Tuning a nanobody against the toxin HicA

A methionine in a loop near the C-terminus of HicA, a toxin from Eubacteriales, lay at the heart of the site, between a hydrophobic stretch of helix and a run of acidic residues. All structures here were modeled, and every effect on binding is a prediction rather than a measurement.

Target sequence: MSTFIKFLLRLCRGPISNDISFDDMSRFLKSIGCSMRKKSGGSHRHFKHPDYEKTITLMENTAIRRYQINDVRELLEHLDMCPEEEE

Starting nanobody, numbered sequentially along the chain: QVQLVESGGGLVRTGGSLRLSCAASGSDVRGSPMKWYRQAPGLQREWIATIYPRDGVLYASSVEGRFTGSRENEETVYLYLNNLEPEDTAVYYCEVRDPRRKLTYWGQGTQVTVSS

This is the structural model for those sequences.
């Protein structure tokens, strides 16, 4: 199973992880077509997908919070990327 | 407008193999996953594989290890069906969603029939 699929499944399924790093999430979001923009000042980083209206906001150098994971799940559901539940 | 065309179905004996293909025209769905489903007579449509635009294919447990998905390019995917069993008899469909328009496109399907 690829690293992409493993990470995707962690985001789409099961209990919300509290050990996802900004770097890992940033790499994942870029891999699905998001672009990152930094507002001046601070650790906020904004991720935008061309097919999604909302912006995903993360904090550099911190672990990803639960609500941020939910925001990413919402993006993934919108993009039809979360796997079907068969069982 | 997006059109999906499945091909490659046919009649094979148990233990045989087929390669299905799905070609998308219209290109409005570049960057979206392409999915394979199947529907046997009298049963609900069953998801079997998702082929992501990046590297990676996710399989349903019922076909993992026997079926292999691959992507040729942004418009064309394949599904290799190996070690086929009569229970794999179904119409096989591909599907793609345009998330901007919130539209789901289906092909007309290709019949796979596996004889004893």
């Amino acid at each position: 199973m690829s690293t992409f699929i493993k990470f995707l499944l962690r985001l789409c399924r099961g209990p919300i992880s509290n050990d996802i790093s900004f770097d890992d999430m940033s790499r994942f979001l870029k891999s699905i077509g998001c672009s990152m923009r930094k507002k001046s000042g601070g650790s906020h980083r904004h991720f935008k997908h061309p097919d999604y209206e909302k912006t995903i906001t993360l904090m550099e150098n911190t672990a990803i919070r639960r609500y941020q994971i939910n925001d990413v799940r919402e993006l993934l559901e919108h993009l039809d990327m979360c796997p079907e539940e068969e069982e | 407008q997006v059109q999906l065309v499945e091909s490659g179905g046919g009649l094979v004996r148990t233990g045989g193999s087929l390669r299905l293909s799905c070609a998308a025209s219209g290109s409005d769905v570049r960057g979206s996953p392409m999915k394979w489903y199947r529907q046997a007579p009298g049963l609900q449509r069953e998801w079997i594989a998702t082929i992501y635009p990046r590297d990676g294919v996710l399989y349903a447990s019922s076909v993992e290890g026997r079926f292999t998905g691959s992507r040729e390019n942004e418009e064309t995917v394949y599904l290799y069906l190996n070690n086929l069993e009569p229970e794999d008899t179904a119409v096989y469909y591909c599907e793609v969603r345009d998330p901007r328009r919130k539209l789901t496109y289906w092909g007309q399907g290709t019949q796979v029939t596996v004889s004893s």

That methionine, M81, met the nanobody's P33 in CDR1 and Y52 in CDR2. CDR1 and framework residues faced the target's acidic D80, E84 and E86, while CDR3 reached its D51, H78 and L79. This design served as the first lead.

The G56→Q mutant, in CDR2, looked like a wash in the prediction. Glycine had only grazed target S2 and I5, whereas glutamine hydrogen-bonded to S2 and lay against F4 and I5. The extra contacts brought no evident benefit, so glycine stayed.

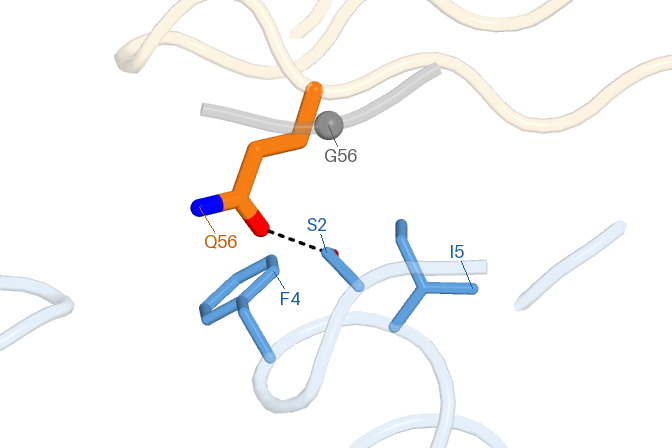
G56→Q is shown with the old side chain in gray, the new one in orange and target S2, F4 and I5 in blue. Each close-up shows one of several predicted models, with close polar atoms joined by dashes; the text follows the consensus of the predictions, so the two can differ.

Swapped into the current lead, R54→D impaired predicted binding. This CDR2 arginine had rested on target S31 and hydrogen-bonded to its backbone. Aspartate met F4 instead, probably a poor partner for a charge, and the nanobody's P99 lost its backbone hydrogen bond to target H78.

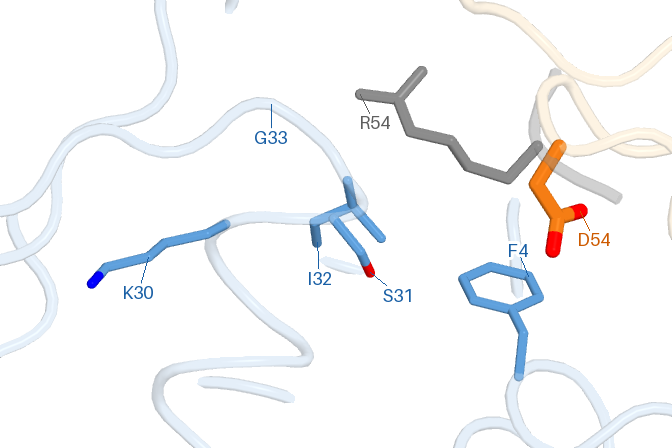
R54→D is shown near target F4, K30 and S31.

Between the current lead and Y52→V/P99→R, the better predicted binder was the lead, by far. Tyrosine had covered target F4, I5, L8 and M81 and hydrogen-bonded to the M81 backbone, but the smaller valine scarcely reached this patch. In CDR3, arginine kept contact with target H78 and L79 while losing D51. Either mutation could have contributed.

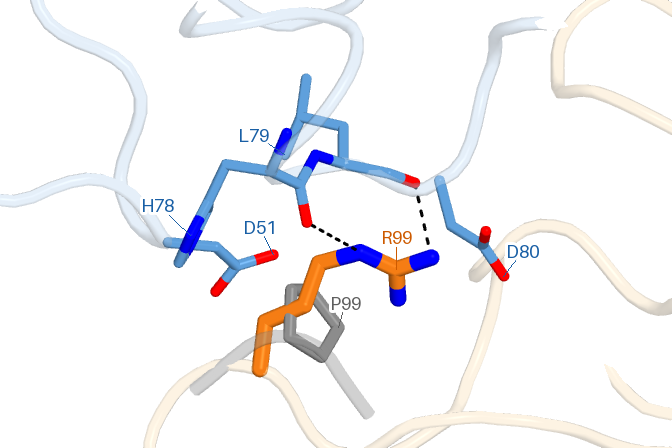
P99→R is shown near target D51, H78 and L79.

For P99→A, the computed verdict was neutral. Alanine gave up target D51 but preserved the contacts with H78 and L79 and the backbone hydrogen bond to H78, suggesting that the proline ring was dispensable. The lead was unchanged.

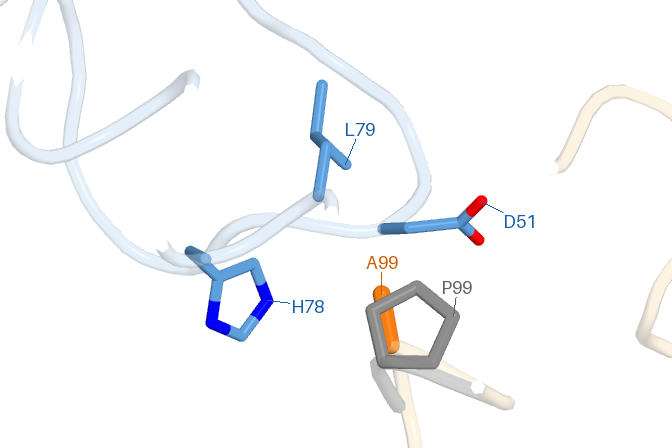
P99→A is shown beside target D51, H78 and L79.

The Y52→I mutant looked like a large step backward in the prediction. The nanobody could no longer be placed reliably on the target. Isoleucine is hydrophobic, but its short, branched shape may have been unable to reach across to target M81 as tyrosine had.

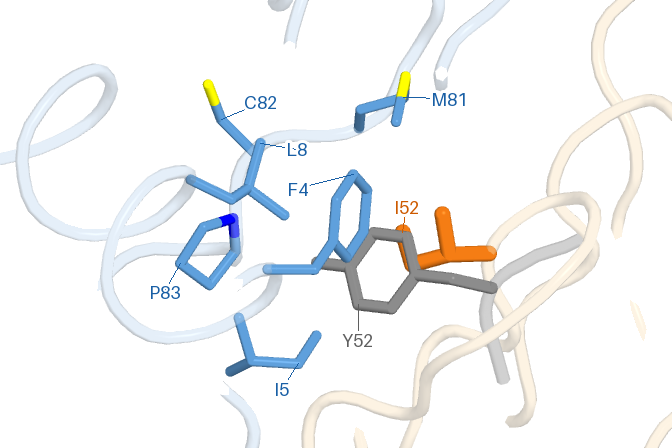
Y52→I is shown with target F4, I5, L8 and M81.

Introduced into the current lead, K35→D/E95→Y severely impaired predicted binding, leaving no trustworthy model of the complex. In CDR1, K35 had formed salt bridges with target D80 and E84, while E95 in CDR3 had sat close to the like charge of D80. Aspartate at 35 plausibly turned attraction into repulsion, although it was not tested alone.

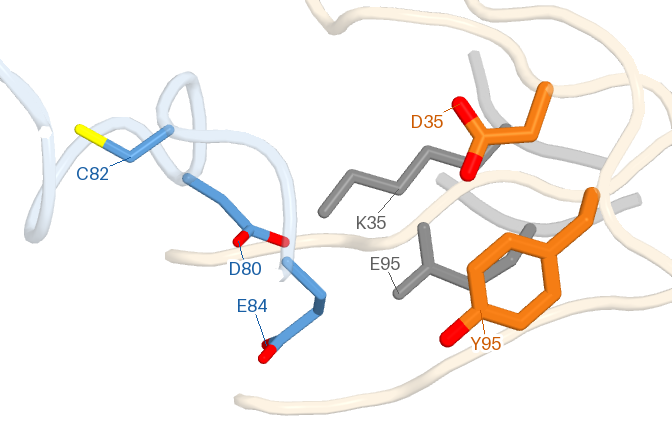
K35→D/E95→Y is shown with target D80, C82 and E84.

Of the current lead and K35→Y/E95→D, the lead was predicted to bind far better. Tyrosine offered a hydrogen bond to the backbone of target D80 in place of lysine's salt bridges, and aspartate made no lasting contact. Framework residues Y37 and W47 also lost their contacts with target E84.

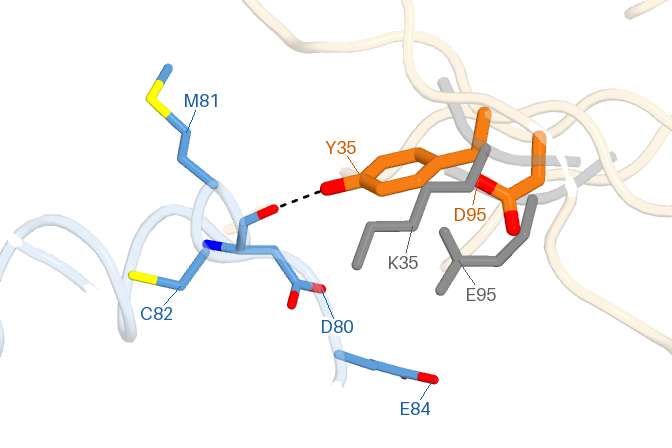
K35→Y/E95→D is shown with target D80, M81 and E84.

For G31→V/K35→S, both in CDR1, the computed verdict was a heavy loss. Glycine had just brushed target M81, and neither new residue engaged the target steadily. The salt bridges vanished, as did the hydrogen bonds from framework S61 to target E86. Every mutant lacking K35 fared badly, which pointed to a need for its positive charge, though each carried another mutation.

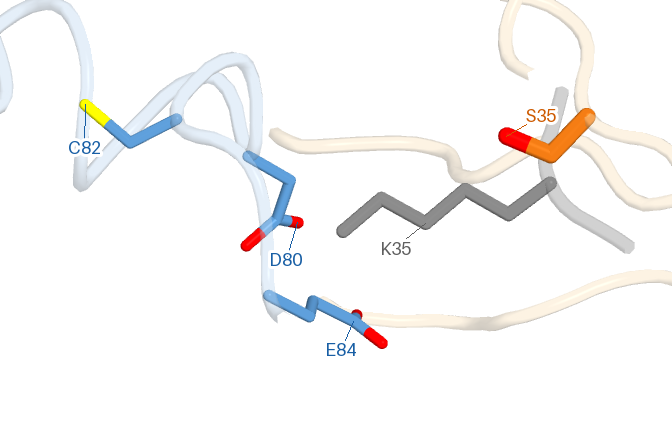
K35→S is shown near target D80, C82 and E84.

The Y52→E mutant looked like a major setback for predicted binding. No dependable binding geometry emerged, so there were no new contacts to inspect. A carboxylate is costly to bury, and probably did not suit the nonpolar surface of target F4, I5, L8 and M81.

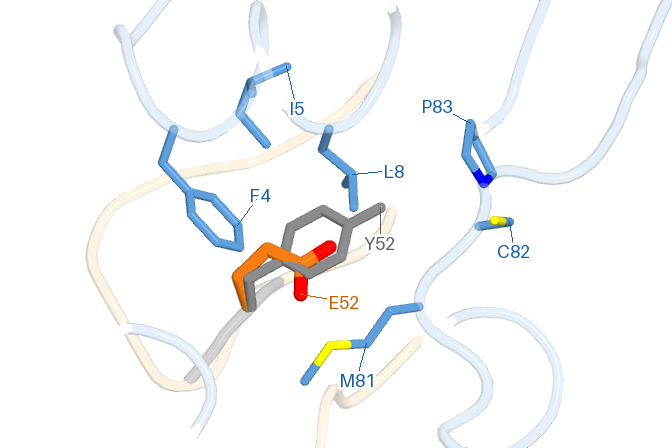
Y52→E is laid onto the lead's pose beside target F4, I5, L8 and M81.

Placed in the current lead, K102→L hardly altered predicted binding and was not kept. Lysine and leucine both merely skimmed target H78, so this CDR3 position seemed too peripheral for the difference to matter.

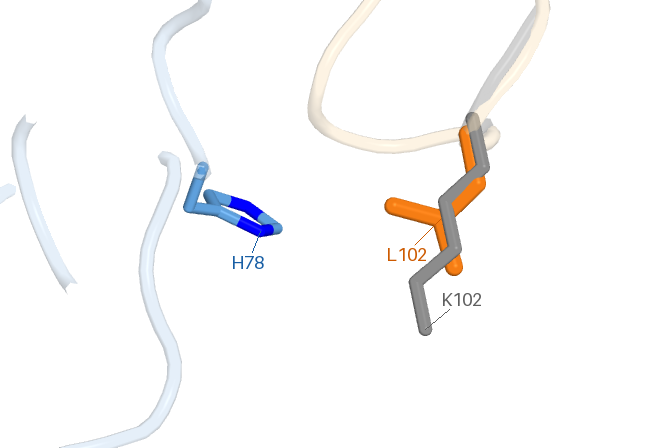
K102→L is shown beside target H78.

Between the current lead and Y52→K/G56→P, the prediction strongly favored the lead. The mutant found no convincing position on the target. Lysine would have brought a charge to tyrosine's hydrophobic patch, and proline in place of flexible glycine might have distorted CDR2, but their effects could not be separated.

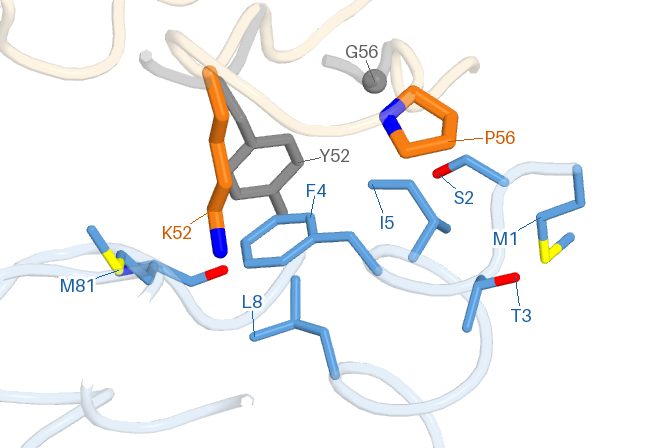
Y52→K/G56→P is laid onto the lead's pose beside target S2, F4, I5, L8 and M81.

For R54→T/E95→Y, the computed verdict was a gain, and this mutant became the current lead. Threonine gave up arginine's hydrogen bond and only lightly touched target F4 and S31. Tyrosine made little contact with target D80, but the negative charge beside it was gone. Relief of that repulsion was a plausible explanation, although neither mutation was tried alone.

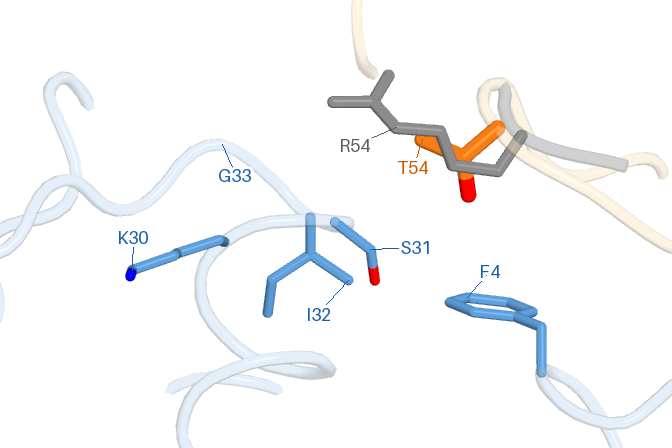
R54→T is shown near target F4, S31 and I32.

The L58→G mutant looked no better or worse in the prediction. This CDR2 leucine had leaned on target P83, while glycine made only glancing contact with I5. Leucine apparently contributed little, but it remained in the lead.

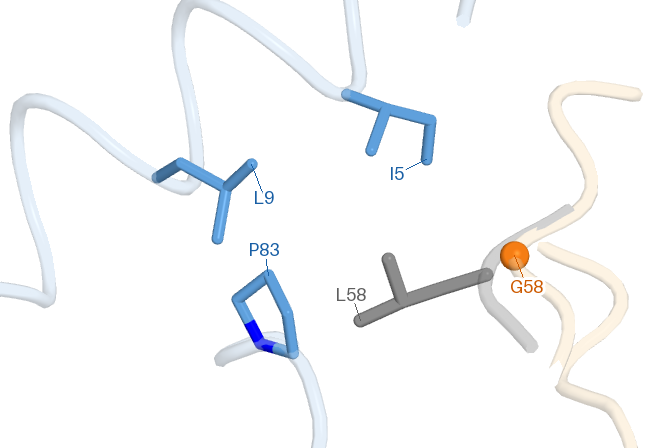
L58→G is shown with target I5, L9 and P83.

Swapped into the current lead, Y52→M left predicted binding about the same. Of tyrosine's partners, methionine retained only target M81, without the hydrogen bond. Elsewhere, the nanobody's P33 and K35 settled against target D80, and W47 traded target E86 for P83. A flexible, nonpolar side chain may have allowed compensating adjustments. Tyrosine was retained.

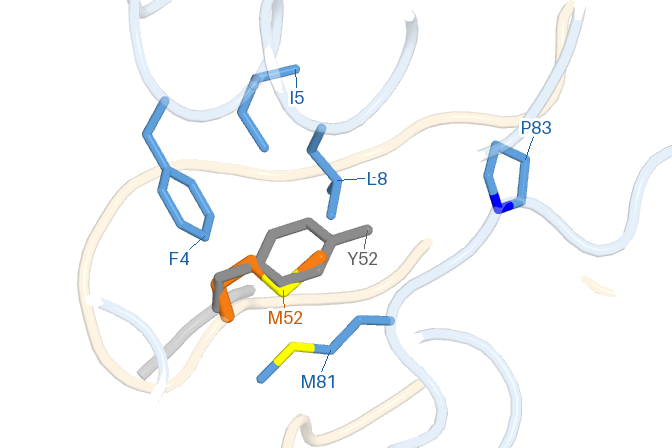
Y52→M is shown with target F4, I5, L8 and M81.

Of the current lead and Y52→F, the better predicted binder was the lead. Phenylalanine still covered target F4, I5, L8 and M81, but lacked the hydroxyl that bonded to the M81 backbone. Since methionine had managed without that bond, it may matter chiefly when a rigid ring occupies the position.

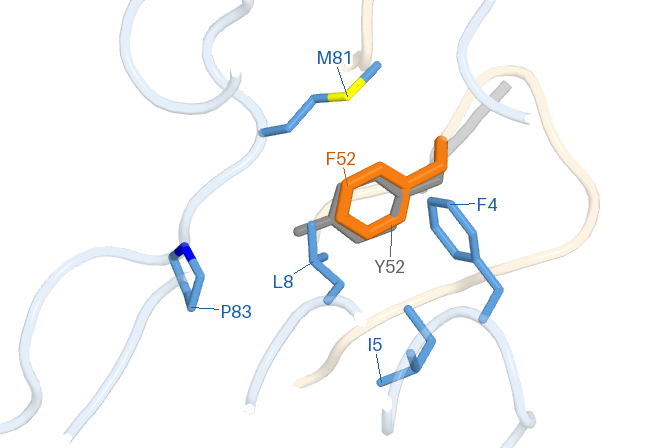
Y52→F is shown beside target F4, I5, L8 and M81.

For G56→A, the computed verdict was a gain, and the mutation joined the current lead. Where glycine had hardly reached the target, alanine set a methyl group against F4 and I5. Glutamine had reached the same residues without benefit, so a small nonpolar group seemed the better fit, perhaps because it had no long, polar side chain to immobilize.

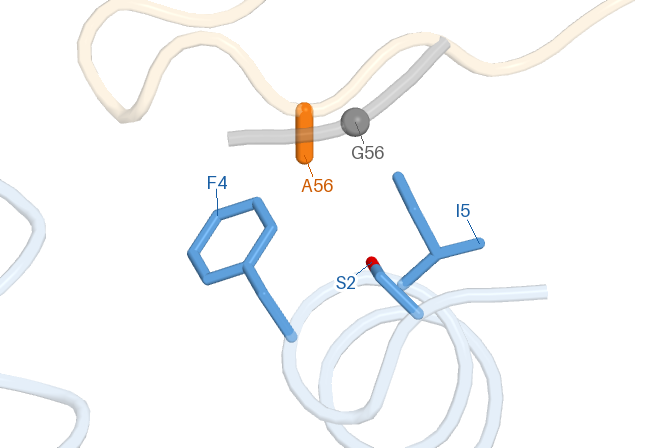
G56→A is shown with target S2, F4 and I5.

The Y52→H/R100→K mutant looked like a long step backward in the prediction. Histidine kept target F4, L8 and M81 but lost I5 and the hydrogen bond. In CDR3, arginine had formed a salt bridge with target D51 and a hydrogen bond to the P50 backbone, whereas lysine barely reached either despite its equal charge. Both losses may have counted.

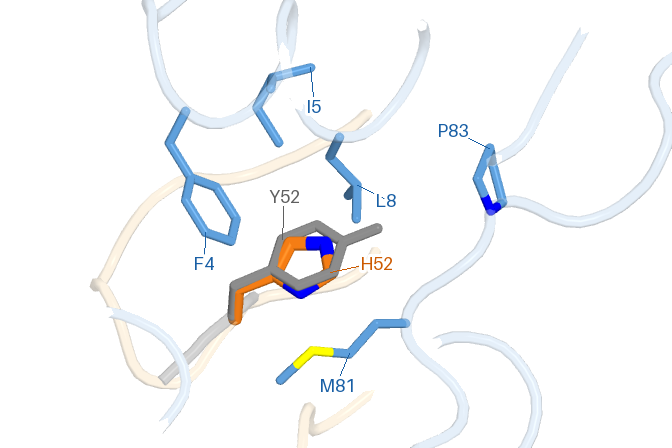
Y52→H is shown with target F4, I5, L8 and M81.

Added to the current lead, L58→Y boosted predicted binding and was carried forward. Leucine by now touched both target I5 and P83, and tyrosine kept the same partners, while framework W47 regained contact with target E84. The broader ring may have filled the space more fully, though the contacts alone did not establish this.

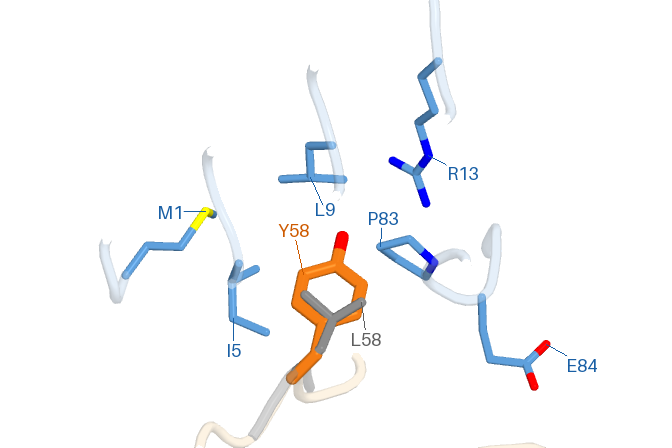
L58→Y is shown with target I5, L9, P83 and E84.

Between the current lead and T54→W/P99→Q, the better predicted binder was the lead. Threonine had come to rest on target F4 and S31, and tryptophan exchanged S31 for I32 and M81, while the nanobody's P53 lost its own contact with M81. Glutamine kept target L79 and made a backbone hydrogen bond to H78, but no longer lay against D51 or H78. Crowding in CDR2 or looser CDR3 packing could have been responsible.

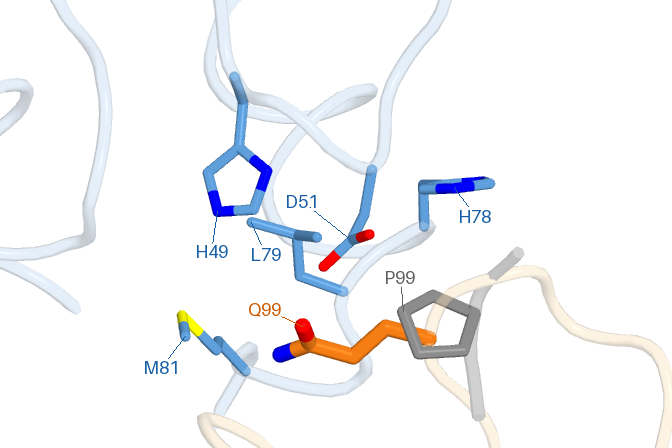
P99→Q is shown with target D51, H78 and L79.

The best design overall carried R54→T/G56→A/L58→Y/E95→Y. It was predicted to bind far better than the starting nanobody, and its interface was modeled with confidence.

Final sequence: QVQLVESGGGLVRTGGSLRLSCAASGSDVRGSPMKWYRQAPGLQREWIATIYPTDAVYYASSVEGRFTGSRENEETVYLYLNNLEPEDTAVYYCYVRDPRRKLTYWGQGTQVTVSS

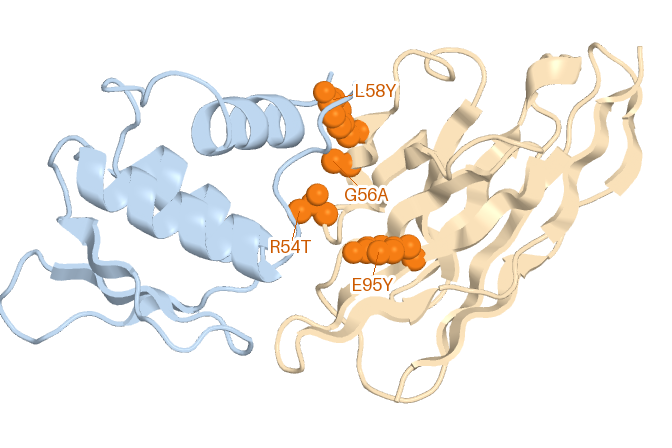
The final complex is shown with the target in pale blue, the nanobody in pale orange and the side chains of R54→T/G56→A/L58→Y/E95→Y as orange spheres.

Taken together, the predictions favored a binder that covered the target's hydrophobic F4, I5, L8 and M81 with a tyrosine at 52, hydrogen-bonded to the M81 backbone. Only methionine matched it, while isoleucine, glutamate and even phenylalanine fell short. Around it, they favored a small alanine at 56 against target F4 and I5, and a broad tyrosine at 58 against target I5 and P83. Threonine suited position 54, at least alongside Y95, whereas aspartate did not.

Facing the target's acidic residues, the predictions favored lysine at 35 for D80 and E84, supported by framework Y37, W47 and S61, and an uncharged residue at 95. In CDR3, they supported keeping arginine at 100 for target D51 and a compact proline or alanine at 99 for target H78 and L79. The evidence for 35, 95 and 100 came only from paired mutations. The main things to avoid were removing the positive charge at 35, placing acids opposite target D80, and putting a charged or short, branched side chain at 52.